A binder for this site on a YcaO domain-containing protein from Bacillaceae faces two kinds of chemistry side by side. A helix and neighbouring strands expose greasy side chains, while the strand ends and loops carry lysine, arginine and tyrosine. The binder is an antibody Fv, and residues are numbered sequentially along each chain. All structures and changes in binding described here come from computation, not experiment.

Target sequence: MKIRSIRKCVELEVFDIHIKRGFTIIIEVFNRSNDYVGFAMTTYQKYECFTGVGYHKNQKECALAAYNDLLSQISRDCTLK

Starting design: VH: QVQLVQSGAEVKKPGSSVKVSCKVSGGSDSLHADNWVRQAPGQGLEWMGRIIPRIGITNYAQKFQGRVTITADESTSTAYMELSSLRSEDTAVYYCARDEYEEFETIWGQGTMVTVSS VL: DIQMTQSPSSLSASVGDRVTITCQASQDIGRFLNWYQHKPGKAPNLLISDATYLETGVPSRFSGSGSGTHFTFTISSLQPEDIATYYCQHDEFLLLWTFGQGTKLEIK

Here is the predicted structure of the unmutated complex.
Amino acid sequence: MKIRSIRKCVELEVFDIHIKRGFTIIIEVFNRSNDYVGFAMTTYQKYECFTGVGYHKNQKECALAAYNDLLSQISRDCTLK
Amino acid sequence: QVQLVQSGAEVKKPGSSVKVSCKVSGGSDSLHADNWVRQAPGQGLEWMGRIIPRIGITNYAQKFQGRVTITADESTSTAYMELSSLRSEDTAVYYCARDEYEEFETIWGQGTMVTVSS
Amino acid sequence: DIQMTQSPSSLSASVGDRVTITCQASQDIGRFLNWYQHKPGKAPNLLISDATYLETGVPSRFSGSGSGTHFTFTISSLQPEDIATYYCQHDEFLLLWTFGQGTKLEIK
């Protein structure tokens, strides 16, 4: 996972990962009391319906968990919808 | 800089199997796919299949389904393609090609000549 | 499955000529099409990605255009070293690769 930029807000960090030109994964990582929760999504129209979810005590590992969850959902192919 | 080095040329008898290796050096933490493509003499490029190790996905072209097995060994950074029940039509140059998705690059191995002689 | 059909299957042209090769996709593939050059004894060489993007180090005489189902590859002024077989390829993230049948380019 190659992070291209990080934007920080109160209790939230946003990670941008560029997969190919025109394909960006955005991961929102929220700081909770004892851990982090991450939500990974893409603006690529074909896969906009998917959200990856991750949980971890470490912020970067949380982002990675959400990233991998999103990729697994996309690769199972939502043609079943 | 990512480089793909394939195993050497092989001569096989019909009915046997061949396993071609593709060692990757200089790879990153980037999401990647390792593809296998062949070209028989006088023929075009033919995609055989691929593996995406990070998410555990393997896909095969329908023509090769049941005869091809693609694997990866992450500890040695090596991908493998095994083709079974060889026949003379399988005589070809076999390439591995890596999509480094997060680097926007496709890198090709040097090719492996496999000759199936009856 | 997506099928890619190139035209022509072979082509003979003189040095300095403008060469045009077309590729038709069996369904709308957006801009997710690559152009490869393949010379005997060498690995395939990616020239153009995403229909129009010229890869680093590729001479400016090569260009690509199109989207959807119809794509065009152009060599503005043919050089002797451009003798090769050229392939279009559908390449979309997580989808399977599909190559066209190839266009063999020869010099008169």

At the outset, heavy-chain Leu31 and Ile55 rest on the target's helical Leu71, while light-chain Asp91, Asp50 and Glu92 pair with target Lys20, Arg21 and Lys46, respectively. Each mutant is built from, and compared with, the best design so far, called the incumbent.

The light-chain Leu95Val mutant is predicted to bind about as well as the starting design. Either side chain only grazes target Lys46, so shortening it probably sacrifices little. The change is not kept.

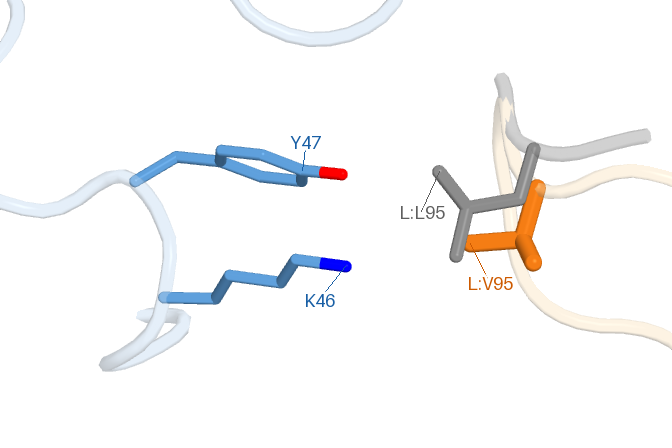
Light-chain Leu95Val near target Lys46 and Tyr47, with the old side chain gray, the new one orange and target residues blue. Dashes in these pictures mark polar contacts in a single prediction; some don't hold up in repeat predictions, and the text doesn't count them.

Heavy-chain Ile55Asp gives a far worse predicted binder than the incumbent. Isoleucine lies against target Leu71, whereas the mutant cannot be placed on the target with confidence. Burying a carboxylate against leucine is a plausible cost, though there are no reliable new contacts to confirm it.

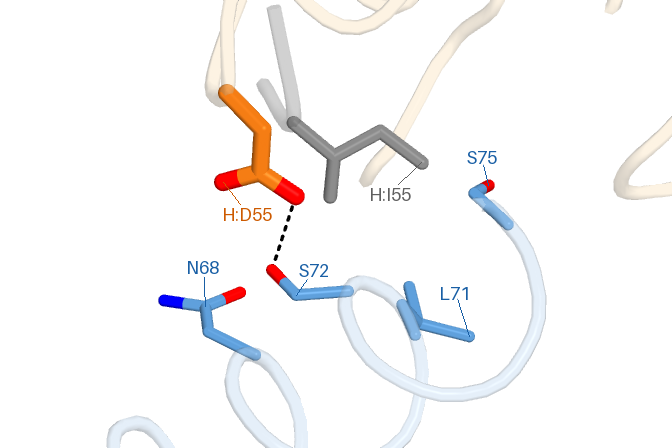
Heavy-chain Ile55Asp with target Asn68, Leu71, Ser72 and Ser75.

With heavy-chain Ile57Thr and Phe104Tyr and light-chain Leu96Phe, the binder is expected to outbind the incumbent by a wide margin. Thr57 adds a hydrogen bond to target Ser75, suiting a polar spot where isoleucine only packed. Tyr104 preserves the ring's contacts from target His18 to Arg21, and Phe96 reaches target Lys81. Heavy-chain Asp99 also gains a salt bridge to target Lys20. The credit cannot be divided, and all three changes enter the incumbent.

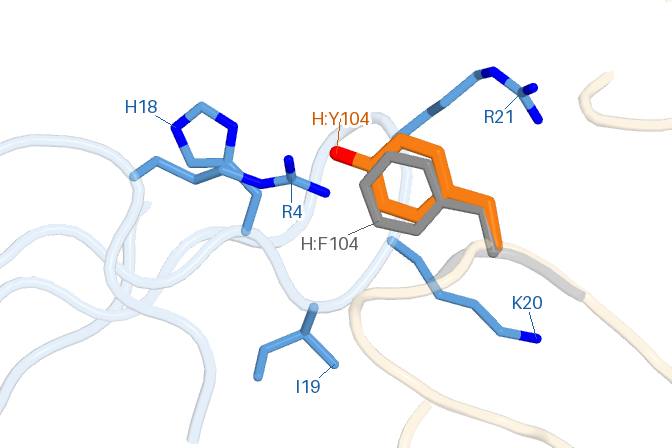
Heavy-chain Phe104Tyr with target Arg4, His18, Ile19, Lys20 and Arg21.

Should the binder carry heavy-chain Asp99Glu with light-chain Arg31Tyr and Asp91Phe, its predicted affinity falls. Both aspartates give up salt bridges to target Lys20. Phe91 packs against that lysine, light-chain Asp50 pairs with it, and Tyr31 reaches target Tyr44 and the Arg21 backbone, but these gains apparently do not compensate.

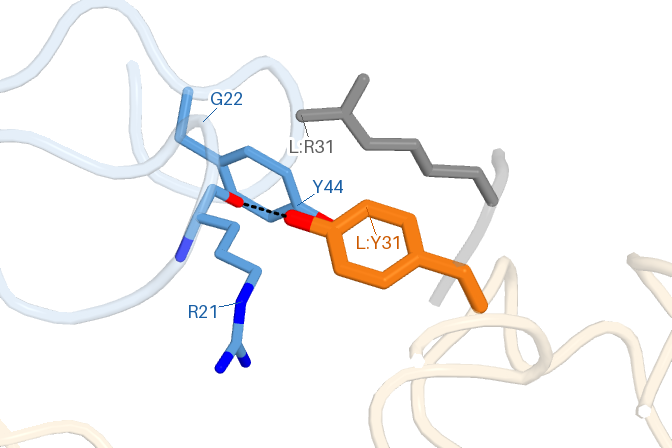
Light-chain Arg31Tyr with target Arg21, Gly22 and Tyr44.

For light-chain Phe32Asp, the computed verdict is weaker binding. Phenylalanine covers target Gly22 and Tyr44; aspartate hydrogen-bonds to the tyrosine but leaves the glycine. A flat ring probably suits the backbone exposed at glycine better than a small, charged group does.

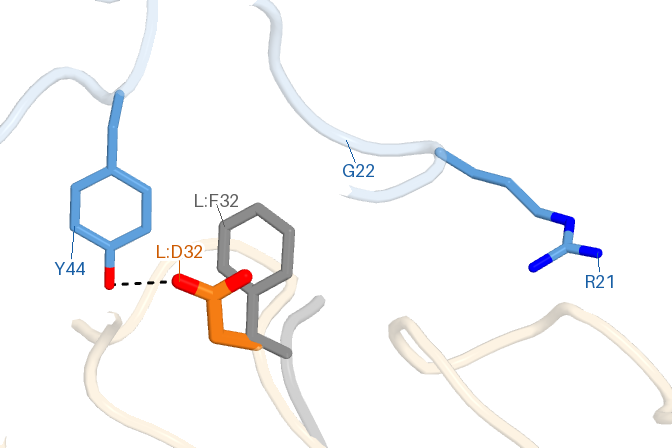
Light-chain Phe32Asp with target Arg21, Gly22 and Tyr44.

The predicted effect of heavy-chain Leu31Asn is a reduction in binding. Packing on target Leu71 gives way to a hydrogen bond with target Tyr67, and the binder shifts, separating heavy-chain Thr57 from its bond to target Ser75. The amide seems a poor substitute for nonpolar contact here.

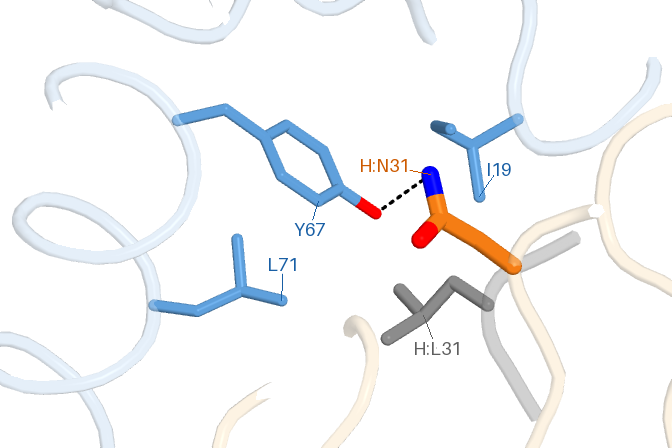
Heavy-chain Leu31Asn with target Ile19, Tyr67 and Leu71.

The mutant combining light-chain Glu92Gln, Phe93Ser and Phe96Tyr is predicted to bind far worse. Gln92 retains hydrogen bonds but cannot form the salt bridge to target Lys46. Ser93 hydrogen-bonds to target Lys20 while losing the ring's packing on that residue and Tyr44, and Tyr96 no longer holds target Lys81. Any of these losses could contribute.

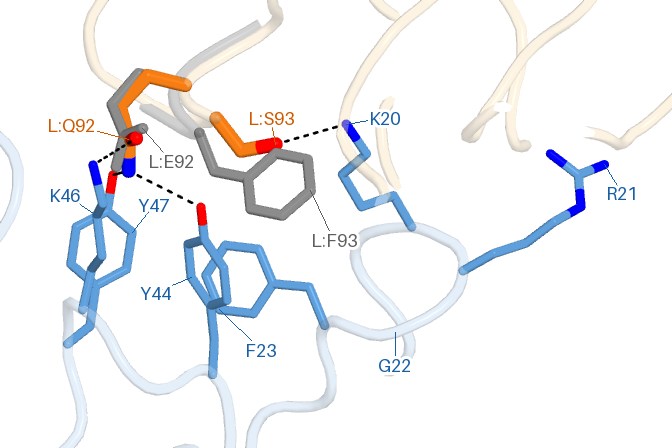
Light-chain Phe93Ser and Glu92Gln with target Lys20, Arg21, Phe23, Tyr44, Lys46 and Tyr47.

Heavy-chain Tyr104Arg makes a poorer binder than the incumbent in the model. Tyrosine spans target His18 to Arg21, whereas arginine packs only on Ile19 and Lys20 and brings its charge close to Arg21. Repulsion and lost aromatic surface are both likely causes.

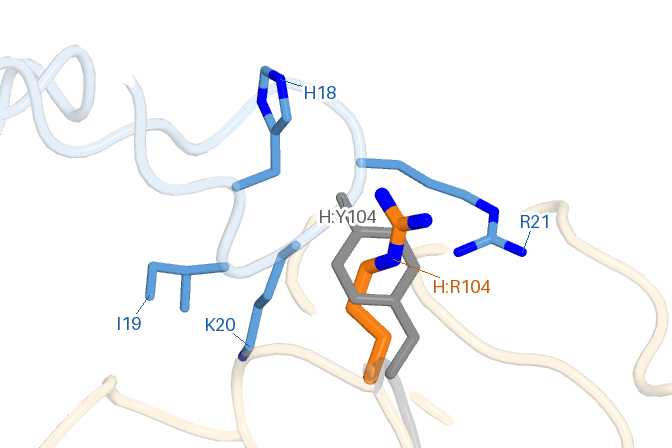
Heavy-chain Tyr104Arg with target His18, Ile19, Lys20 and Arg21.

When heavy-chain Ile55Glu accompanies light-chain Tyr53Asn and Phe93Leu, the binder is expected to fall far behind the incumbent. The original residues pack on target Leu71, Arg21 and Phe23, respectively, and the mutant has no trustworthy bound arrangement. The acid at heavy-chain 55 is suspect, given the aspartate result, but is not tested alone.

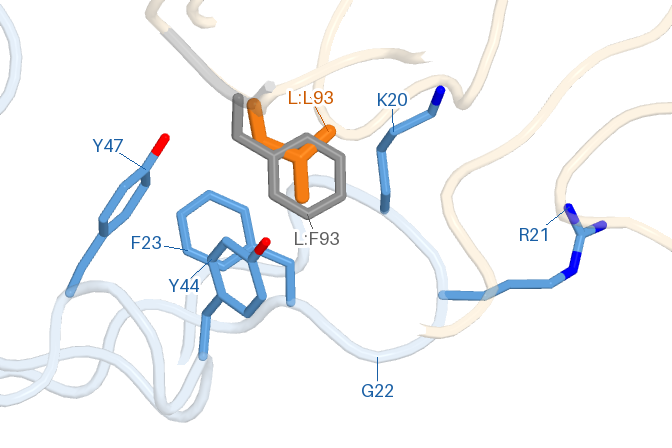
Light-chain Phe93Leu with target Lys20, Arg21, Gly22, Phe23, Tyr44 and Tyr47.

If the binder takes heavy-chain Leu31Phe with light-chain Phe32Tyr and Leu94Met, its predicted affinity holds roughly steady. The binder shifts: Phe31 and Met94 leave target Leu71 and settle on Ile19 and Tyr67, while Tyr32 keeps the old ring contacts and bonds to the target Gln45 backbone. One set of nonpolar contacts seemingly replaces another, and the incumbent stands.

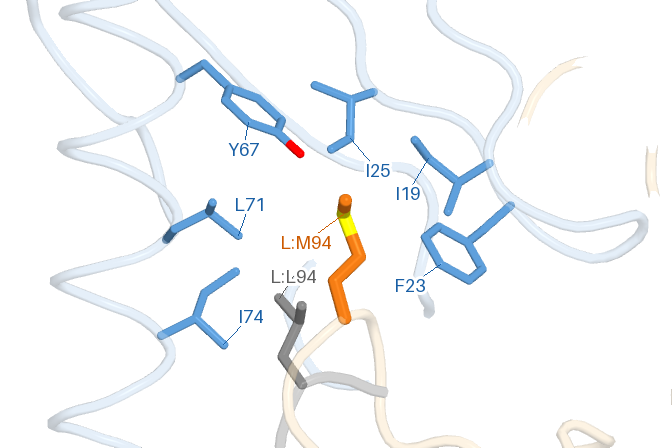
Light-chain Leu94Met with target Ile19, Phe23, Ile25, Tyr67, Leu71 and Ile74.

For heavy-chain Ser30Gly and Thr106Ile with light-chain Phe93Ile, the computed verdict is improved binding. Ile93 keeps the packing on target Lys20 and Phe23 and the backbone hydrogen bond to Tyr47, but loses Tyr44. Position 30 has no persistent contact either way, and Ile106 merely brushes target Lys20. The contacts do not explain the gain; all three changes are carried forward.

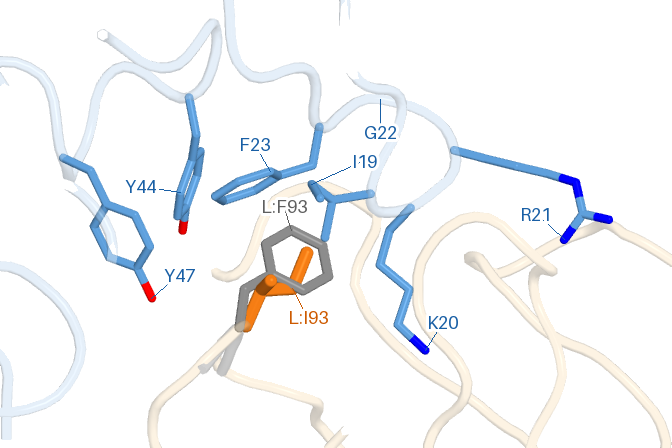
Light-chain Phe93Ile with target Ile19, Lys20, Phe23, Tyr44 and Tyr47.

The modelled effect of heavy-chain Leu31Tyr, Asp99Ser and Ile106Thr is a large loss of binding. Tyr31 retains target Leu71 and adds Tyr67, but Ser99 cannot pair with target Lys20, and Thr106 drops a marginal contact there. Heavy-chain Tyr101 also leaves the lysine. Disruption around it may matter, even though light-chain Asp50 again supplies a salt bridge.

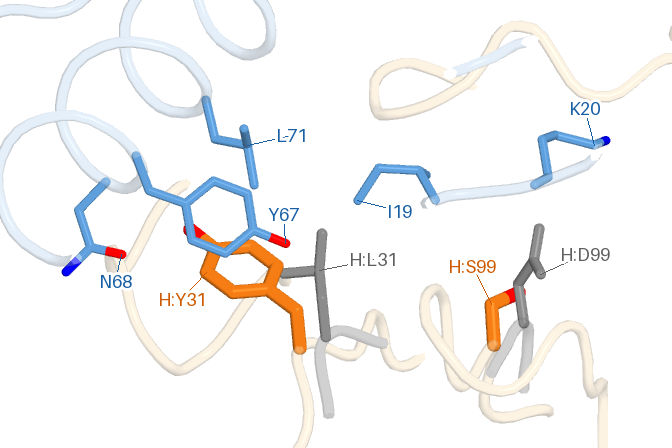
Heavy-chain Leu31Tyr and Asp99Ser with target Ile19, Lys20, Tyr67, Asn68 and Leu71.

The light-chain Leu95Arg mutant is predicted to bind better. In the incumbent, leucine now packs on target Tyr47, Ser75 and Leu80. Arginine keeps Tyr47 and hydrogen-bonds to the backbone of target Ile74, near the helix end, where exposed carbonyls tend to welcome a positive donor. Neither leucine nor valine can offer that bond, which may explain the gain. Light-chain Glu55 also acquires a salt bridge to target Arg21. This mutant becomes the incumbent.

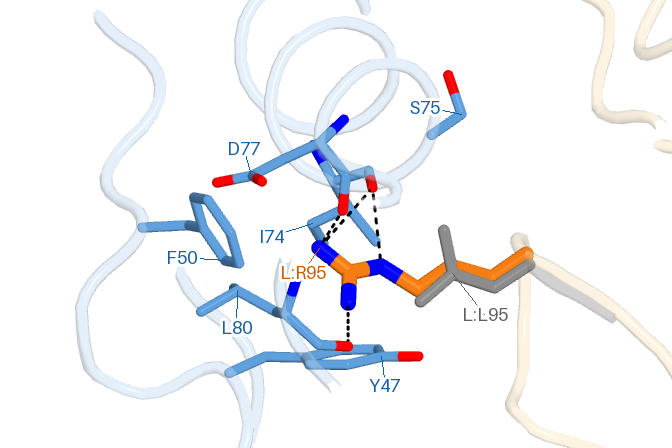
Light-chain Leu95Arg with target Tyr47, Phe50, Ile74, Ser75, Asp77 and Leu80.

Heavy-chain Arg50Tyr with light-chain Arg31Leu and Glu92Asp yields a much poorer predicted binder. Neither arginine had much contact to lose, but Asp92 lacks the glutamate's salt bridge to target Lys46, perhaps because it is shorter. The binder also shifts, taking heavy-chain Leu31 and Ile55 off target Leu71, so the cause remains uncertain.

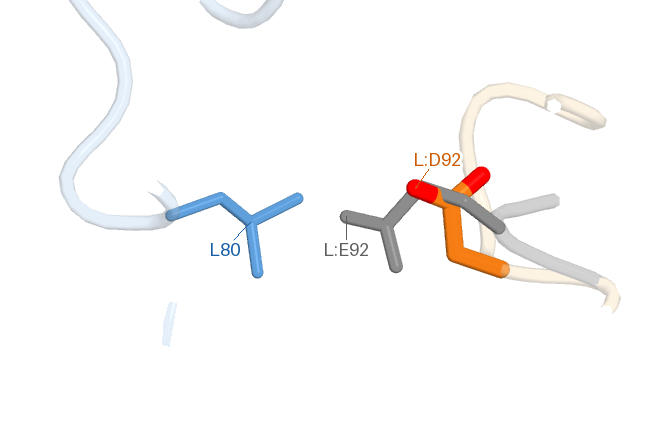
Light-chain Glu92Asp with target Leu80, the old binder being laid onto the new pose.

With heavy-chain Leu31Tyr, Ile55Phe and Asn59His included, the binder is expected to trail the incumbent. Tyr31 exchanges target Leu71 for Tyr67 and Asn68, Phe55 extends its packing to Ser72, and His59 bonds to the Ser75 backbone. Elsewhere, light-chain Asp50 loses its salt bridge to target Arg21. Extra contact along the helix may come at the expense of fit on the other side.

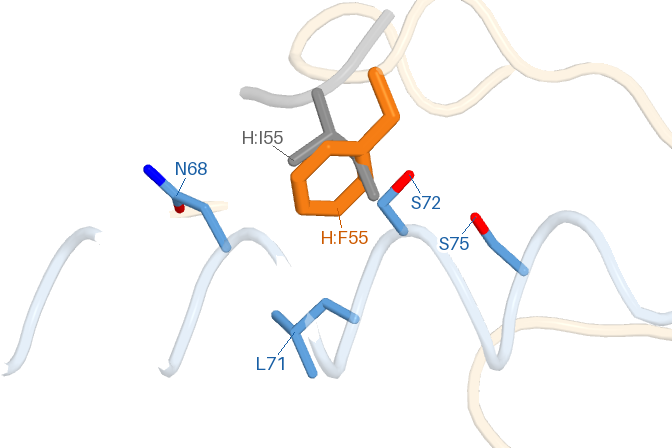
Heavy-chain Ile55Phe with target Asn68, Leu71, Ser72 and Ser75.

Should the binder carry heavy-chain Glu102Asn with light-chain Glu55Gln and Leu94His, its computed affinity drops sharply. Asn102 trades target Ile17 for His18, and Gln55 loses the salt bridge to target Arg21. His94 keeps the leucine's partners and adds others, but places a polar ring among target Phe23, Leu71 and Ile74. That burial, the lost charge pair or the accompanying shift of the binder could be responsible.

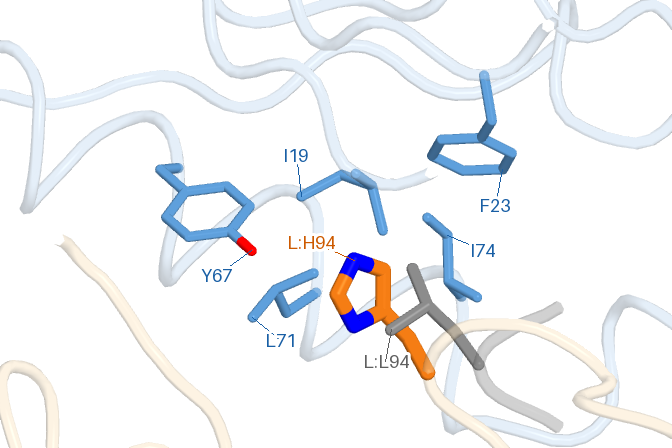
Light-chain Leu94His with target Ile19, Phe23, Tyr67, Leu71 and Ile74.

For heavy-chain Leu31Phe with light-chain Ile29Thr and Ile93Thr, the predicted verdict is much weaker binding. Phe31 holds target Leu71 and adds Ile19, and both threonines keep their predecessors' partners, so the local contacts explain little. Farther away, heavy-chain Asp99 and Tyr101 both release target Lys20, which may contribute.

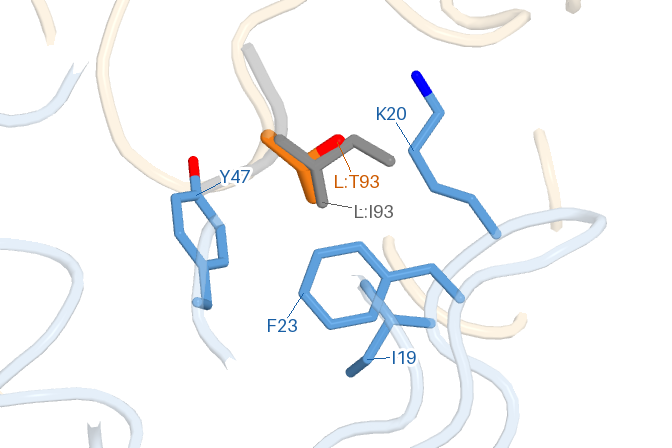
Light-chain Ile93Thr with target Ile19, Lys20, Phe23 and Tyr47.

The predicted effect of light-chain Arg31Lys is essentially neutral. Neither residue makes a lasting contact with the target, and the charge is conserved. Light-chain Glu55 loses its salt bridge to target Arg21 without evident cost. The incumbent is retained.

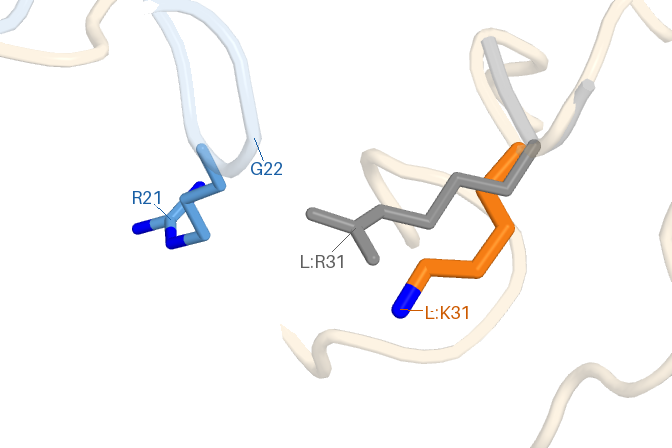
Light-chain Arg31Lys with target Arg21 and Gly22.

The best design overall is therefore the Leu95Arg mutant, which carries heavy-chain Ser30Gly, Ile57Thr, Phe104Tyr and Thr106Ile and light-chain Phe93Ile, Leu95Arg and Leu96Phe. It is predicted to bind far better than the starting design, with a confidently modelled interface.

Final design: VH: QVQLVQSGAEVKKPGSSVKVSCKVSGGSDGLHADNWVRQAPGQGLEWMGRIIPRIGTTNYAQKFQGRVTITADESTSTAYMELSSLRSEDTAVYYCARDEYEEYEIIWGQGTMVTVSS VL: DIQMTQSPSSLSASVGDRVTITCQASQDIGRFLNWYQHKPGKAPNLLISDATYLETGVPSRFSGSGSGTHFTFTISSLQPEDIATYYCQHDEILRFWTFGQGTKLEIK

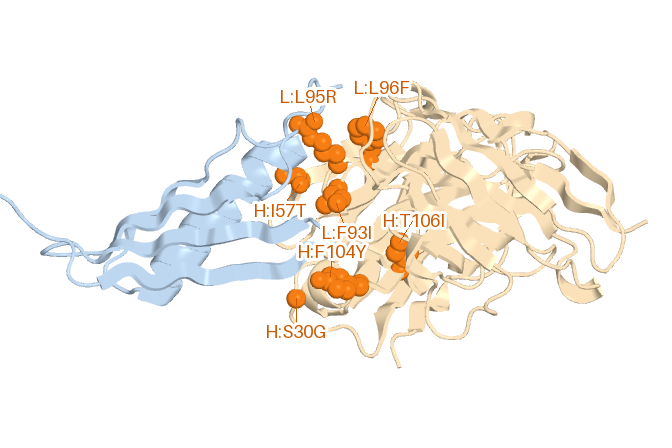
The final complex, with the target pale blue, the binder pale orange and side chains that differ from the start shown as orange spheres.

The predictions favor nonpolar side chains over the target's greasy patch: heavy-chain Leu31 and Ile55 on Leu71, and light-chain Ile93 and Leu94 on Phe23. They favor aromatic rings at heavy-chain 104, along target His18 to Arg21, and at light-chain 32, over target Gly22 and Tyr44. The end of the target helix suits hydrogen-bond donors, with light-chain Arg95 reaching the Ile74 backbone and, on less direct evidence, heavy-chain Thr57 reaching Ser75. The basic residues appear to want acids, although these are tested only in combinations: heavy-chain Asp99 and light-chain Asp91 for target Lys20, light-chain Asp50 for Arg21, and light-chain Glu92 for Lys46. The predictions disfavor acidic or amide side chains against target Leu71, an acid in place of the ring over Gly22, a positive charge at heavy-chain 104 beside Arg21, and added contacts that come at the price of established salt bridges.